Refining a minibinder against a bacterial nucleotidyl transferase domain protein

The target was a bacterial protein containing a polymerase nucleotidyl transferase domain. Its binding site comprised a helical stretch near the amino terminus, the end of a later helix and the adjoining loops. The starting design, a 63-residue minibinder, faced this site with two helices.

Target sequence: MEQITHAPAYVAFYPMIAEIARENGYSLTIHGSVGKNKHSDLDLVAIPWIDDAKDSEELISSIFTYCNKVMIHYFEHLNVDLKPSLKPHGRKTWKIYLGNGASLDISVMPKQILLK

Starting binder: PKLSKKEAEEALKDIFRRIDEARRAYYKAGGKEAEEIIAELLEIGLDLLEVMKQYVKILDAEN

Folding the sequences together gives this model.
């Protein structure tokens, strides 16, 4: 059976996820090749904008929790890899698997500590 | 809330059907037609956000 996955087509989920991110103290941006790669993930970057933004694990848990409440009516199961990929400069990356071969790829930037 | 729980669930099913239809059209489209479909998907996404806000509020009230 052919599984149809289009990362740009999942842009419909961006407004919902961005609202959840904002409630957790993050600004959410879309990165990657919109319209050029029909088989890849939707790449999202969460950037903390307030001092008491939730930690990355809380943010991802909130996104998963709210998305699962809504998207269970479309996807049978959402799944998240609980072990983030560690990237340069303290960035952590999670994947939320949509059950149809696609995923949401969410990078969370570390909170900055202003010295002096 | 504007929508009942059942109305919100029906709205979600409709939104996801619209997303799936647009996604299938996007798969076959090229050029500017594909760009127009991306804009449509963002508009559907705003509808999804609105329904999600109501639905989550309803679910939270049940706790």
């Amino acid at each position: 059976m052919e599984q149809i996955t289009h990362a740009p087509a999942y842009v419909a989920f961006y407004p919902m996820i961005a609202e959840i991110a904002r409630e957790n103290g993050y600004s959410l941006t879309i990165h990657g090749s919109v319209g050029k790669n029909k088989h890849s993930d939707l790449d999202l970057v969460a950037i903390p904008w307030i001092d008491d933004a939730k930690d990355s694990e809380e943010l991802i848990s909130s996104i998963f929790t709210y998305c699962n409440k809504v998207m269970i009516h479309y996807f049978e199961h959402l799944n998240v890899d609980l072990k983030p990929s560690l990237k340069p400069h303290g960035r952590k990356t999670w994947k939320i698997y949509l059950g149809n071969g696609a995923s949401l790829d969410i990078s969370v930037m570390p909170k900055q500590i202003l010295l002096k | 809330p504007k929508l009942s729980k059942k109305e919100a669930e029906e709205a979600l099913k409709d939104i996801f059907r619209r997303i799936d239809e647009a996604r299938r059209a996007y798969y076959k489209a090229g050029g500017k037609e594909a760009e127009e479909i991306i804009a449509e998907l963002l508009e559907i996404g705003l509808d999804l956000l609105e329904v999600m806000k109501q639905y989550v509020k309803i679910l939270d009230a049940e706790n």

All structures and binding changes described here were computed, not observed in experiments. Every mutation was made in the binder.

1. Asp20Asn, Arg23Asp and Leu41Ala were expected to strengthen the complex. In helix 1, Arg23 had rested on target Ala9 and Tyr10, whereas the shorter Asp23 hydrogen-bonded to target His6 and the Ala9 backbone. Asn20 gave up a hydrogen bond to target Tyr74, and Ala41, in helix 2, lay against target Pro8 and Val11 instead of Ala9 and Ala12. Smaller side chains may have allowed a closer fit. All three mutations were carried forward.

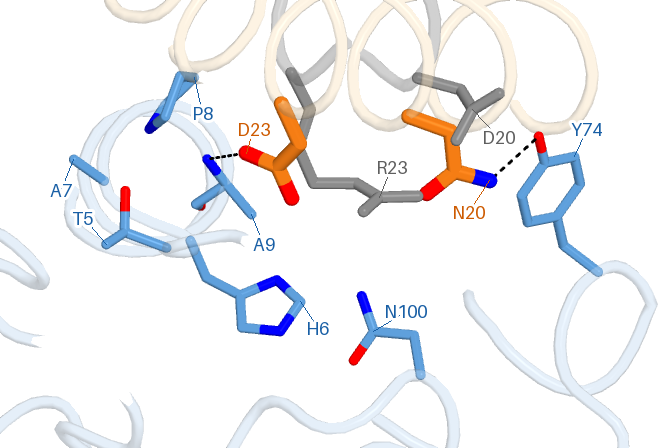
Arg23Asp and Asp20Asn near target His6, Ala9 and Tyr74, with old side chains gray, new ones orange and target residues blue. In every panel, a dashed line is a polar contact in that particular model; some don't hold up in repeat predictions, and the text doesn't count them.

2. Predicted binding after Phe16Tyr, Tyr27Arg and Leu42Gln was worse than that of the best design so far. Phe16, in helix 1, had nestled among target Phe13, Val70, Met71, Tyr74 and Phe75. Tyr16 hydrogen-bonded to the Val70 backbone but lost much of that packing. Arg27 only grazed the target's amino terminus, where Tyr27 had packed, and Gln42 met target Val11.

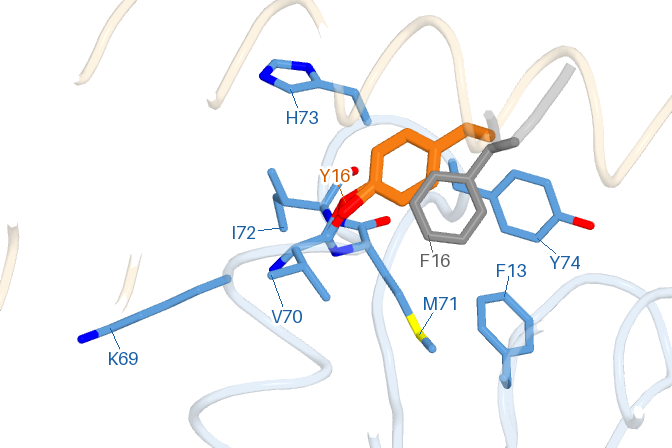
Phe16Tyr beside target Phe13, Val70 and Tyr74.

3. The variant with Ala41Leu, Leu46Met and Met52Ser, all in helix 2, was about unchanged in modelled binding and was not kept. Leu41 regained target Ala9 and Ala12, Met46 reached Pro15, and Ser52 exchanged contact with Met16 for a hydrogen bond to Tyr66. However, binder Asp23 lost its bond to the target backbone, so gains and losses may have cancelled.

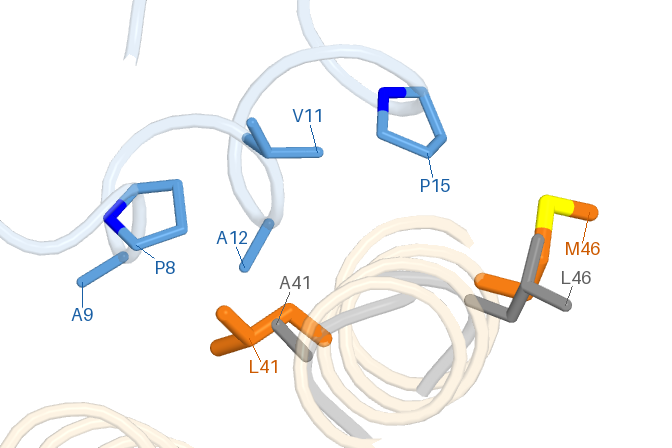
Ala41Leu and Leu46Met near target Pro8, Ala12 and Pro15.

4. Phe16Lys, Ile38Leu and Val56Glu left the predicted hold on the target far looser. Lys16 retained only target Tyr74 from the cluster around Phe16, and Leu38 lost target Val11. Glu56 formed a salt bridge with target Lys69, which apparently could not repay the lost hydrophobic packing.

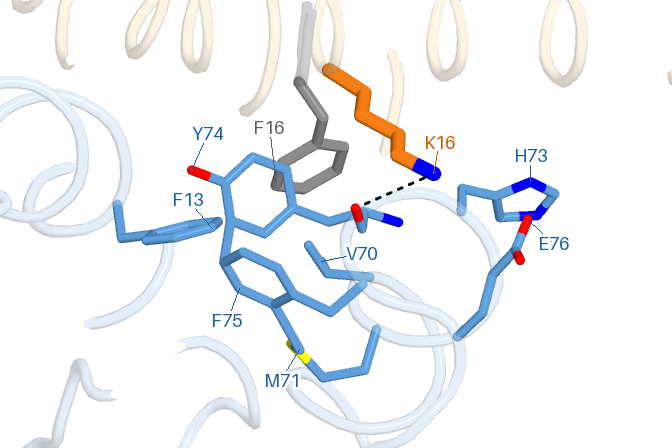
Phe16Lys beside target Phe13, Val70 and Tyr74.

5. Introducing Leu12Met, Phe16Leu and Leu49Phe gave much weaker computed binding. Met12 still touched target Val70, Leu16 kept the partners of Phe16 except Phe75, and Phe49 traded target Pro15 for Met16. These modest changes did not explain so large a loss.

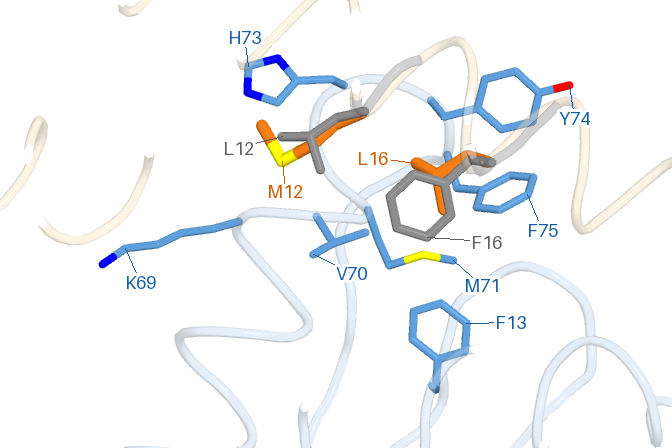
Phe16Leu and Leu12Met near target Phe13, Val70 and Met71.

6. Against the best design so far, Leu48Val alone was predicted to bind far more weakly. Leu48, in helix 2, had packed against target Phe13 and Met16, whereas valine, one carbon shorter, scarcely reached the target. This hydrophobic patch seemed to need the length of leucine.

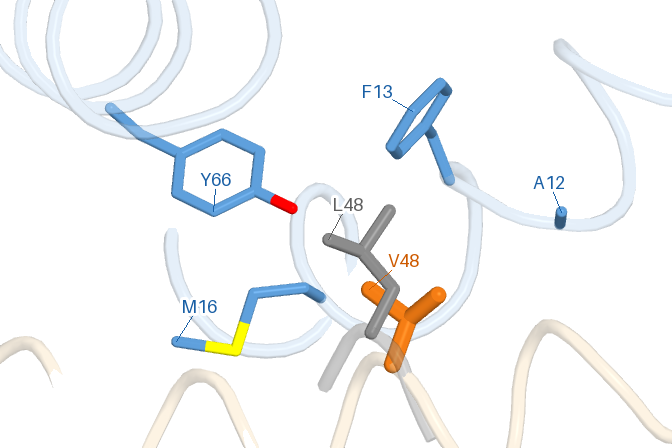
Leu48Val facing target Phe13 and Met16.

7. Ile38Phe was expected to weaken the complex. The ring touched the same target residues as isoleucine, Ala7, Pro8 and Val11, while binder Tyr27 lost target Gln3. The added bulk found no new partner and may have displaced its neighbours.

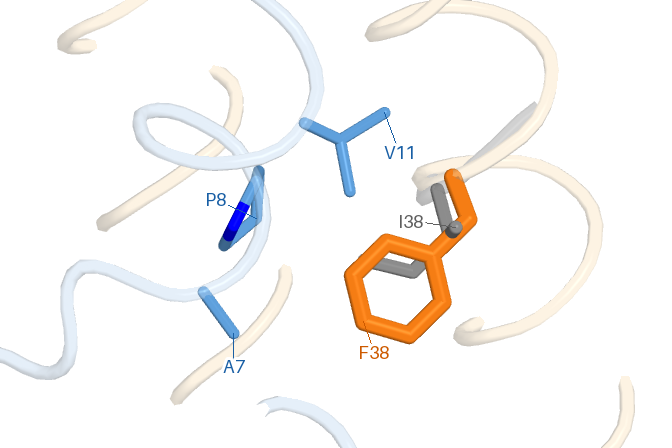
Ile38Phe against target Ala7, Pro8 and Val11.

8. With Met52Ser alone, predicted binding was better than that of the best design so far. Methionine had lain on target Met16 and Val70; serine kept Val70 and hydrogen-bonded to target Tyr66 through side chain and backbone. Binder Lys53 also gained a backbone bond to Tyr66 and a salt bridge with target Glu19. A small polar residue probably gave the tyrosine both room and a partner. The mutation was carried forward, and its benefit suggested that the other changes in trial 3 had offset it.

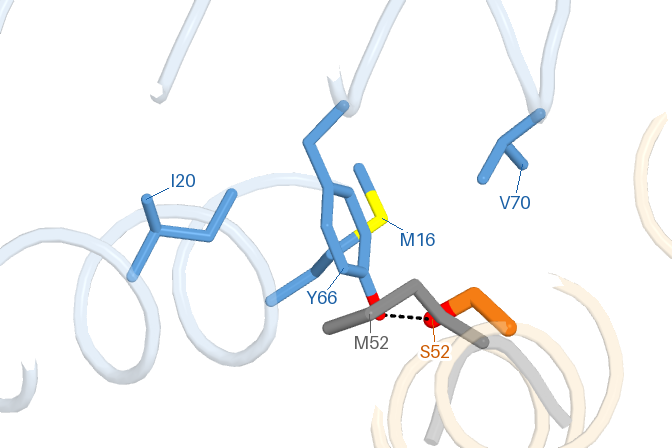
Met52Ser near target Met16, Tyr66 and Val70.

9. Modelled binding was impaired in the variant with Tyr26Phe, Ile37Tyr and Ile38Tyr. Phe26 preserved the contacts with target Ala7 and Pro8 and added Thr5, but both new tyrosines lost Pro8, and Tyr37 found no stable partner. As in trial 7, rings seemed to suit this surface less well than isoleucine.

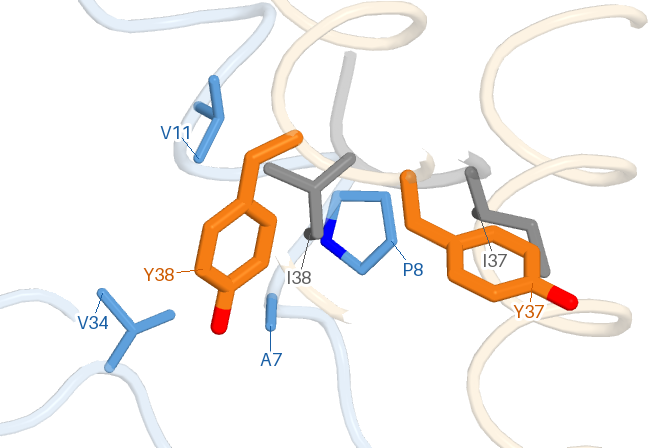
Ile38Tyr and Ile37Tyr near target Ala7, Pro8 and Val11.

10. Tyr26Asn, Leu49Gly and Tyr55Asn greatly loosened the predicted hold. No reliable bound arrangement emerged, so new contacts could not be assigned. Tyr26 had covered target Ala7 and Pro8, and Leu49 had covered Pro15 and Glu19, while Tyr55 had made little contact. Removing that packing, and placing flexible glycine in a helix, were plausible causes.

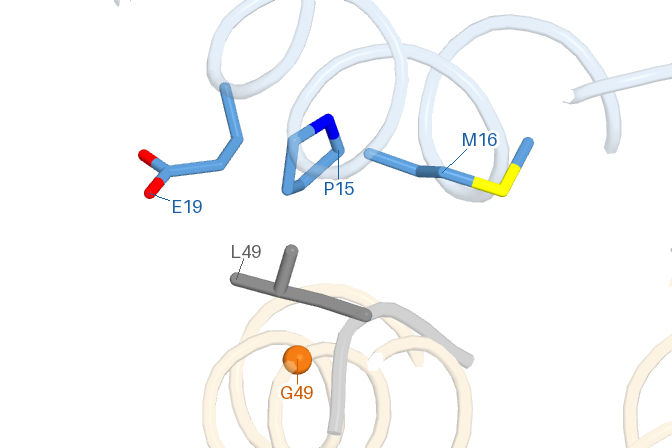
Leu49Gly near target Pro15, Met16 and Glu19, with the variant laid onto the earlier design's pose.

11. Introducing Phe16Tyr, Leu42Lys and Ser52Arg produced much looser computed binding. Tyr16 kept most of its packing and Lys42 touched target Val11. Arg52 reached target Glu23 to form a salt bridge, but the hydrogen bonds to target Tyr66 disappeared, as did the bridge from binder Lys53 to target Glu19. Losing this network probably outweighed the new charge pair.

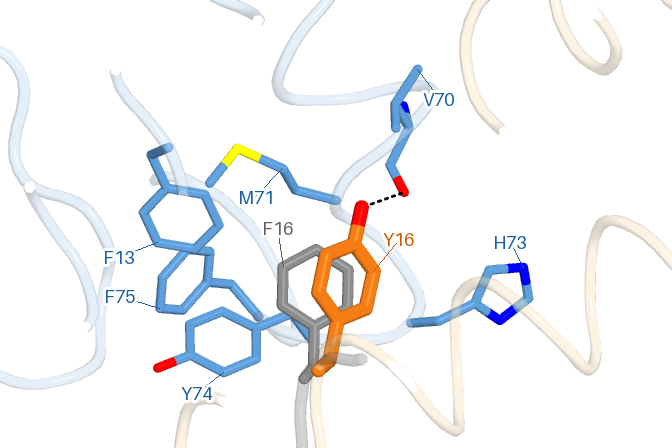
Phe16Tyr among target Phe13, Val70, Met71 and Tyr74.

12. Compared with the best design so far, the variant with Lys13Val, Ser52Leu and Lys53Trp was far weaker in the prediction. Val13 still touched target Tyr74. Leu52 packed on target Met16 and Val70, and Trp53 on Glu19, Glu23 and Tyr66, but the bonds to Tyr66 and the salt bridge were gone. Hydrophobic bulk appeared a poor substitute for them.

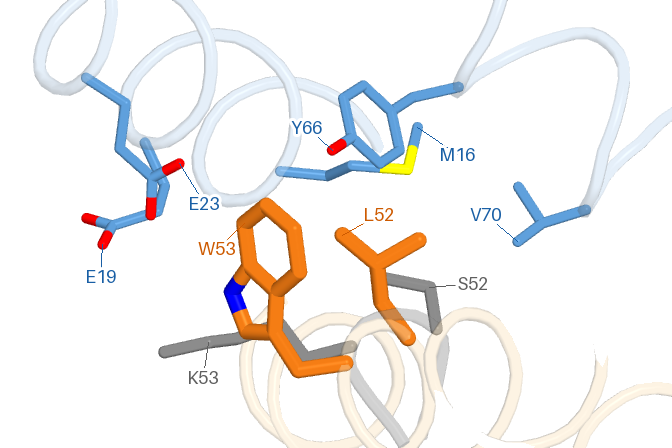
Ser52Leu and Lys53Trp near target Met16, Glu19 and Tyr66.

13. Leu49Phe, Lys53Gln and Tyr55Asn were expected to weaken the complex greatly. Uncharged Gln53 could not keep the salt bridge to target Glu19, and Asn55 made no lasting contact. Phe49 gained target Met16 while binder Leu48 lost it, suggesting that the ring crowded its neighbour.

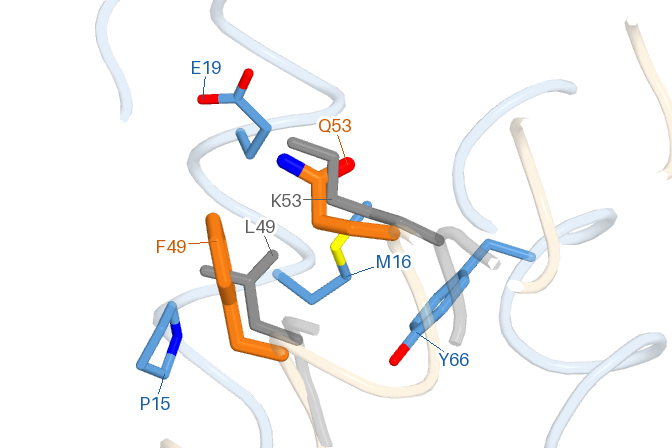
Leu49Phe and Lys53Gln near target Pro15, Met16 and Glu19.

14. Predicted binding after Phe16Tyr, Tyr27Ile and Tyr55Trp fell below that of the best design so far. Trp55 gained packing on target Val70 and His73 and a hydrogen bond to the Lys69 backbone. However, binder Tyr16 and Leu12 both lost Val70, and Ile27 left the target's amino terminus for a backbone bond to Lys38. The losses apparently dominated.

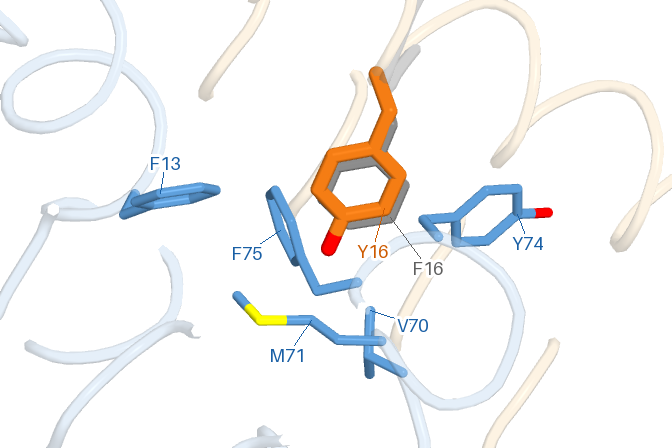
Phe16Tyr near target Phe13, Met71, Tyr74 and Phe75.

15. The variant with Tyr26Leu, Leu42Met and Gly45Tyr was severely impaired in modelled binding, and could not be placed on the target with confidence. Gly45 had sat just off target Ala12 and Pro15, perhaps leaving no room for tyrosine. Leu42 had only brushed the target, but removing the Tyr26 ring from target Pro8 could also have contributed.

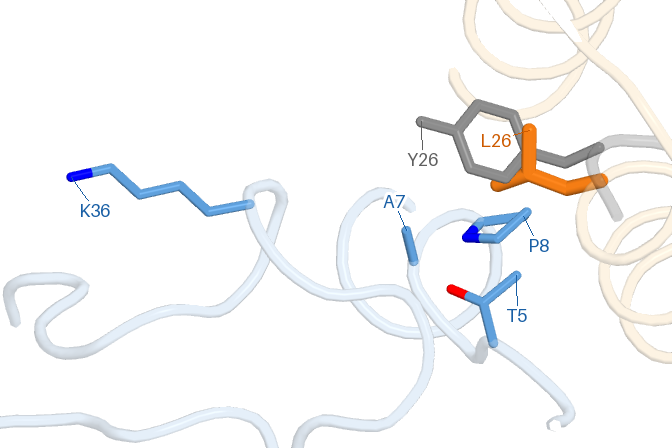
Tyr26Leu beside target Thr5, Ala7 and Pro8.

16. Phe16Tyr, Ser52Thr and Leu59Ile left the predicted hold much looser. Tyr16 bonded to the target Val70 backbone but packed only on Tyr74, and Ile59 stayed on target Lys69. Thr52 kept a hydrogen bond to target Tyr66, but the backbone bonds to it were lost, possibly because the extra methyl group altered the spacing.

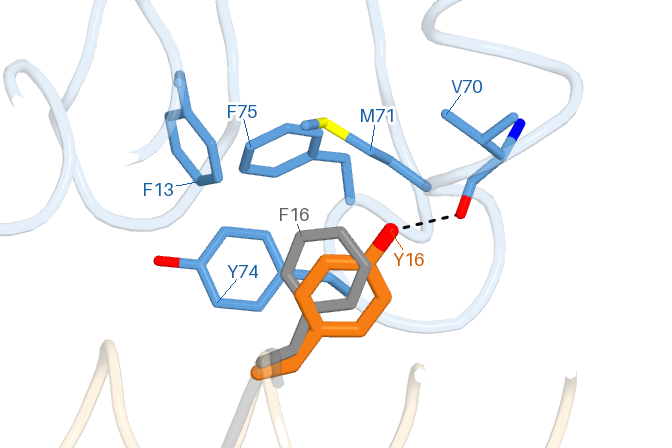
Phe16Tyr near target Phe13, Val70 and Tyr74.

17. Introducing Ala22Phe in helix 1 gave looser computed binding. Alanine had fitted against target Pro8; phenylalanine lay on Ala9 instead, and binder Asp23 lost its hydrogen bond to that residue's backbone. Binder Tyr26 and Tyr27 also shed contacts, suggesting that the ring wedged this region apart.

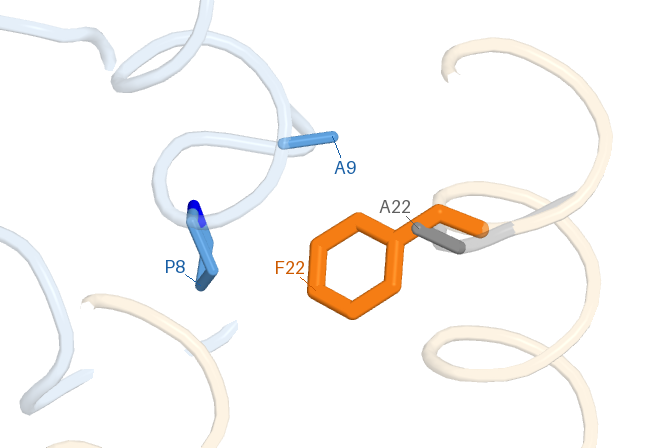
Ala22Phe beside target Pro8 and Ala9.

18. Against the best design so far, the variant with Glu9Arg, Phe16Ser and Leu59Phe was predicted to bind more strongly. Ser16 gave up the hydrophobic cluster but touched target Ile72 and hydrogen-bonded to the His73 backbone. Arg9 packed on target Met71, replacing a backbone bond to Tyr74, and Phe59 stayed on Lys69. Target Tyr74 now met binder Ile19 and Asp23, the latter switching its hydrogen bond from target His6. Removing the ring may have let the target loop settle differently, although no mutation was tested alone. All three were kept.

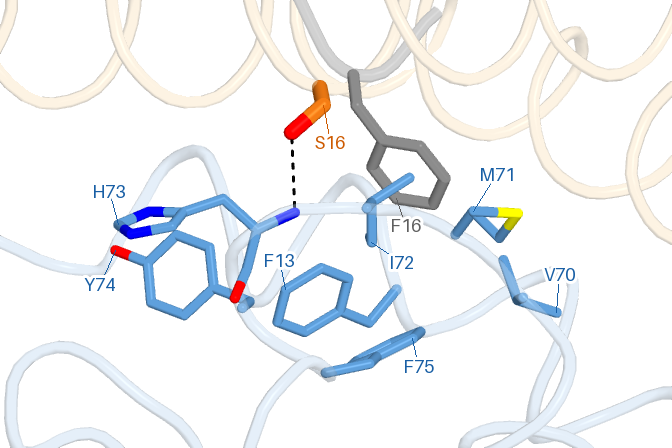
Phe16Ser beside target Ile72, His73 and Tyr74.

The best design overall came from trial 18 and carried Glu9Arg, Phe16Ser, Asp20Asn, Arg23Asp, Leu41Ala, Met52Ser and Leu59Phe. Its interface was modelled with confidence, and its predicted binding was far better than that of the starting design.

Final binder: PKLSKKEAREALKDISRRINEADRAYYKAGGKEAEEIIAEALEIGLDLLEVSKQYVKIFDAEN

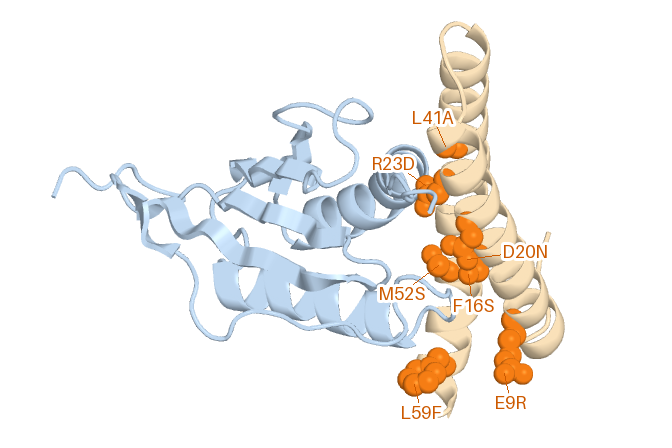
The final complex, with the target pale blue, the binder pale orange and the side chains that differ from the start as orange spheres.

For this target, the predictions favored a close fit over added bulk. The clearest preferences, from single mutations, were binder Leu48 against target Phe13 and Met16, Ser52 bonded to target Tyr66, and Ala22 and Ile38 around target Pro8. Combined mutations gave less direct support to aromatic residues at binder positions 26 and 27, small ones at 41 and 45, Asp23 at the target Ala9 backbone, and Leu49 and Lys53 beside target Glu19. At binder position 16, serine was favored in company with Arg9 and Phe59, whereas tyrosine, lysine and leucine appeared only in variants predicted to be weaker. The changes to avoid were shortening Leu48, placing rings at binder positions 22 or 38, and, less certainly, enlarging Ser52 or removing the charge of Lys53.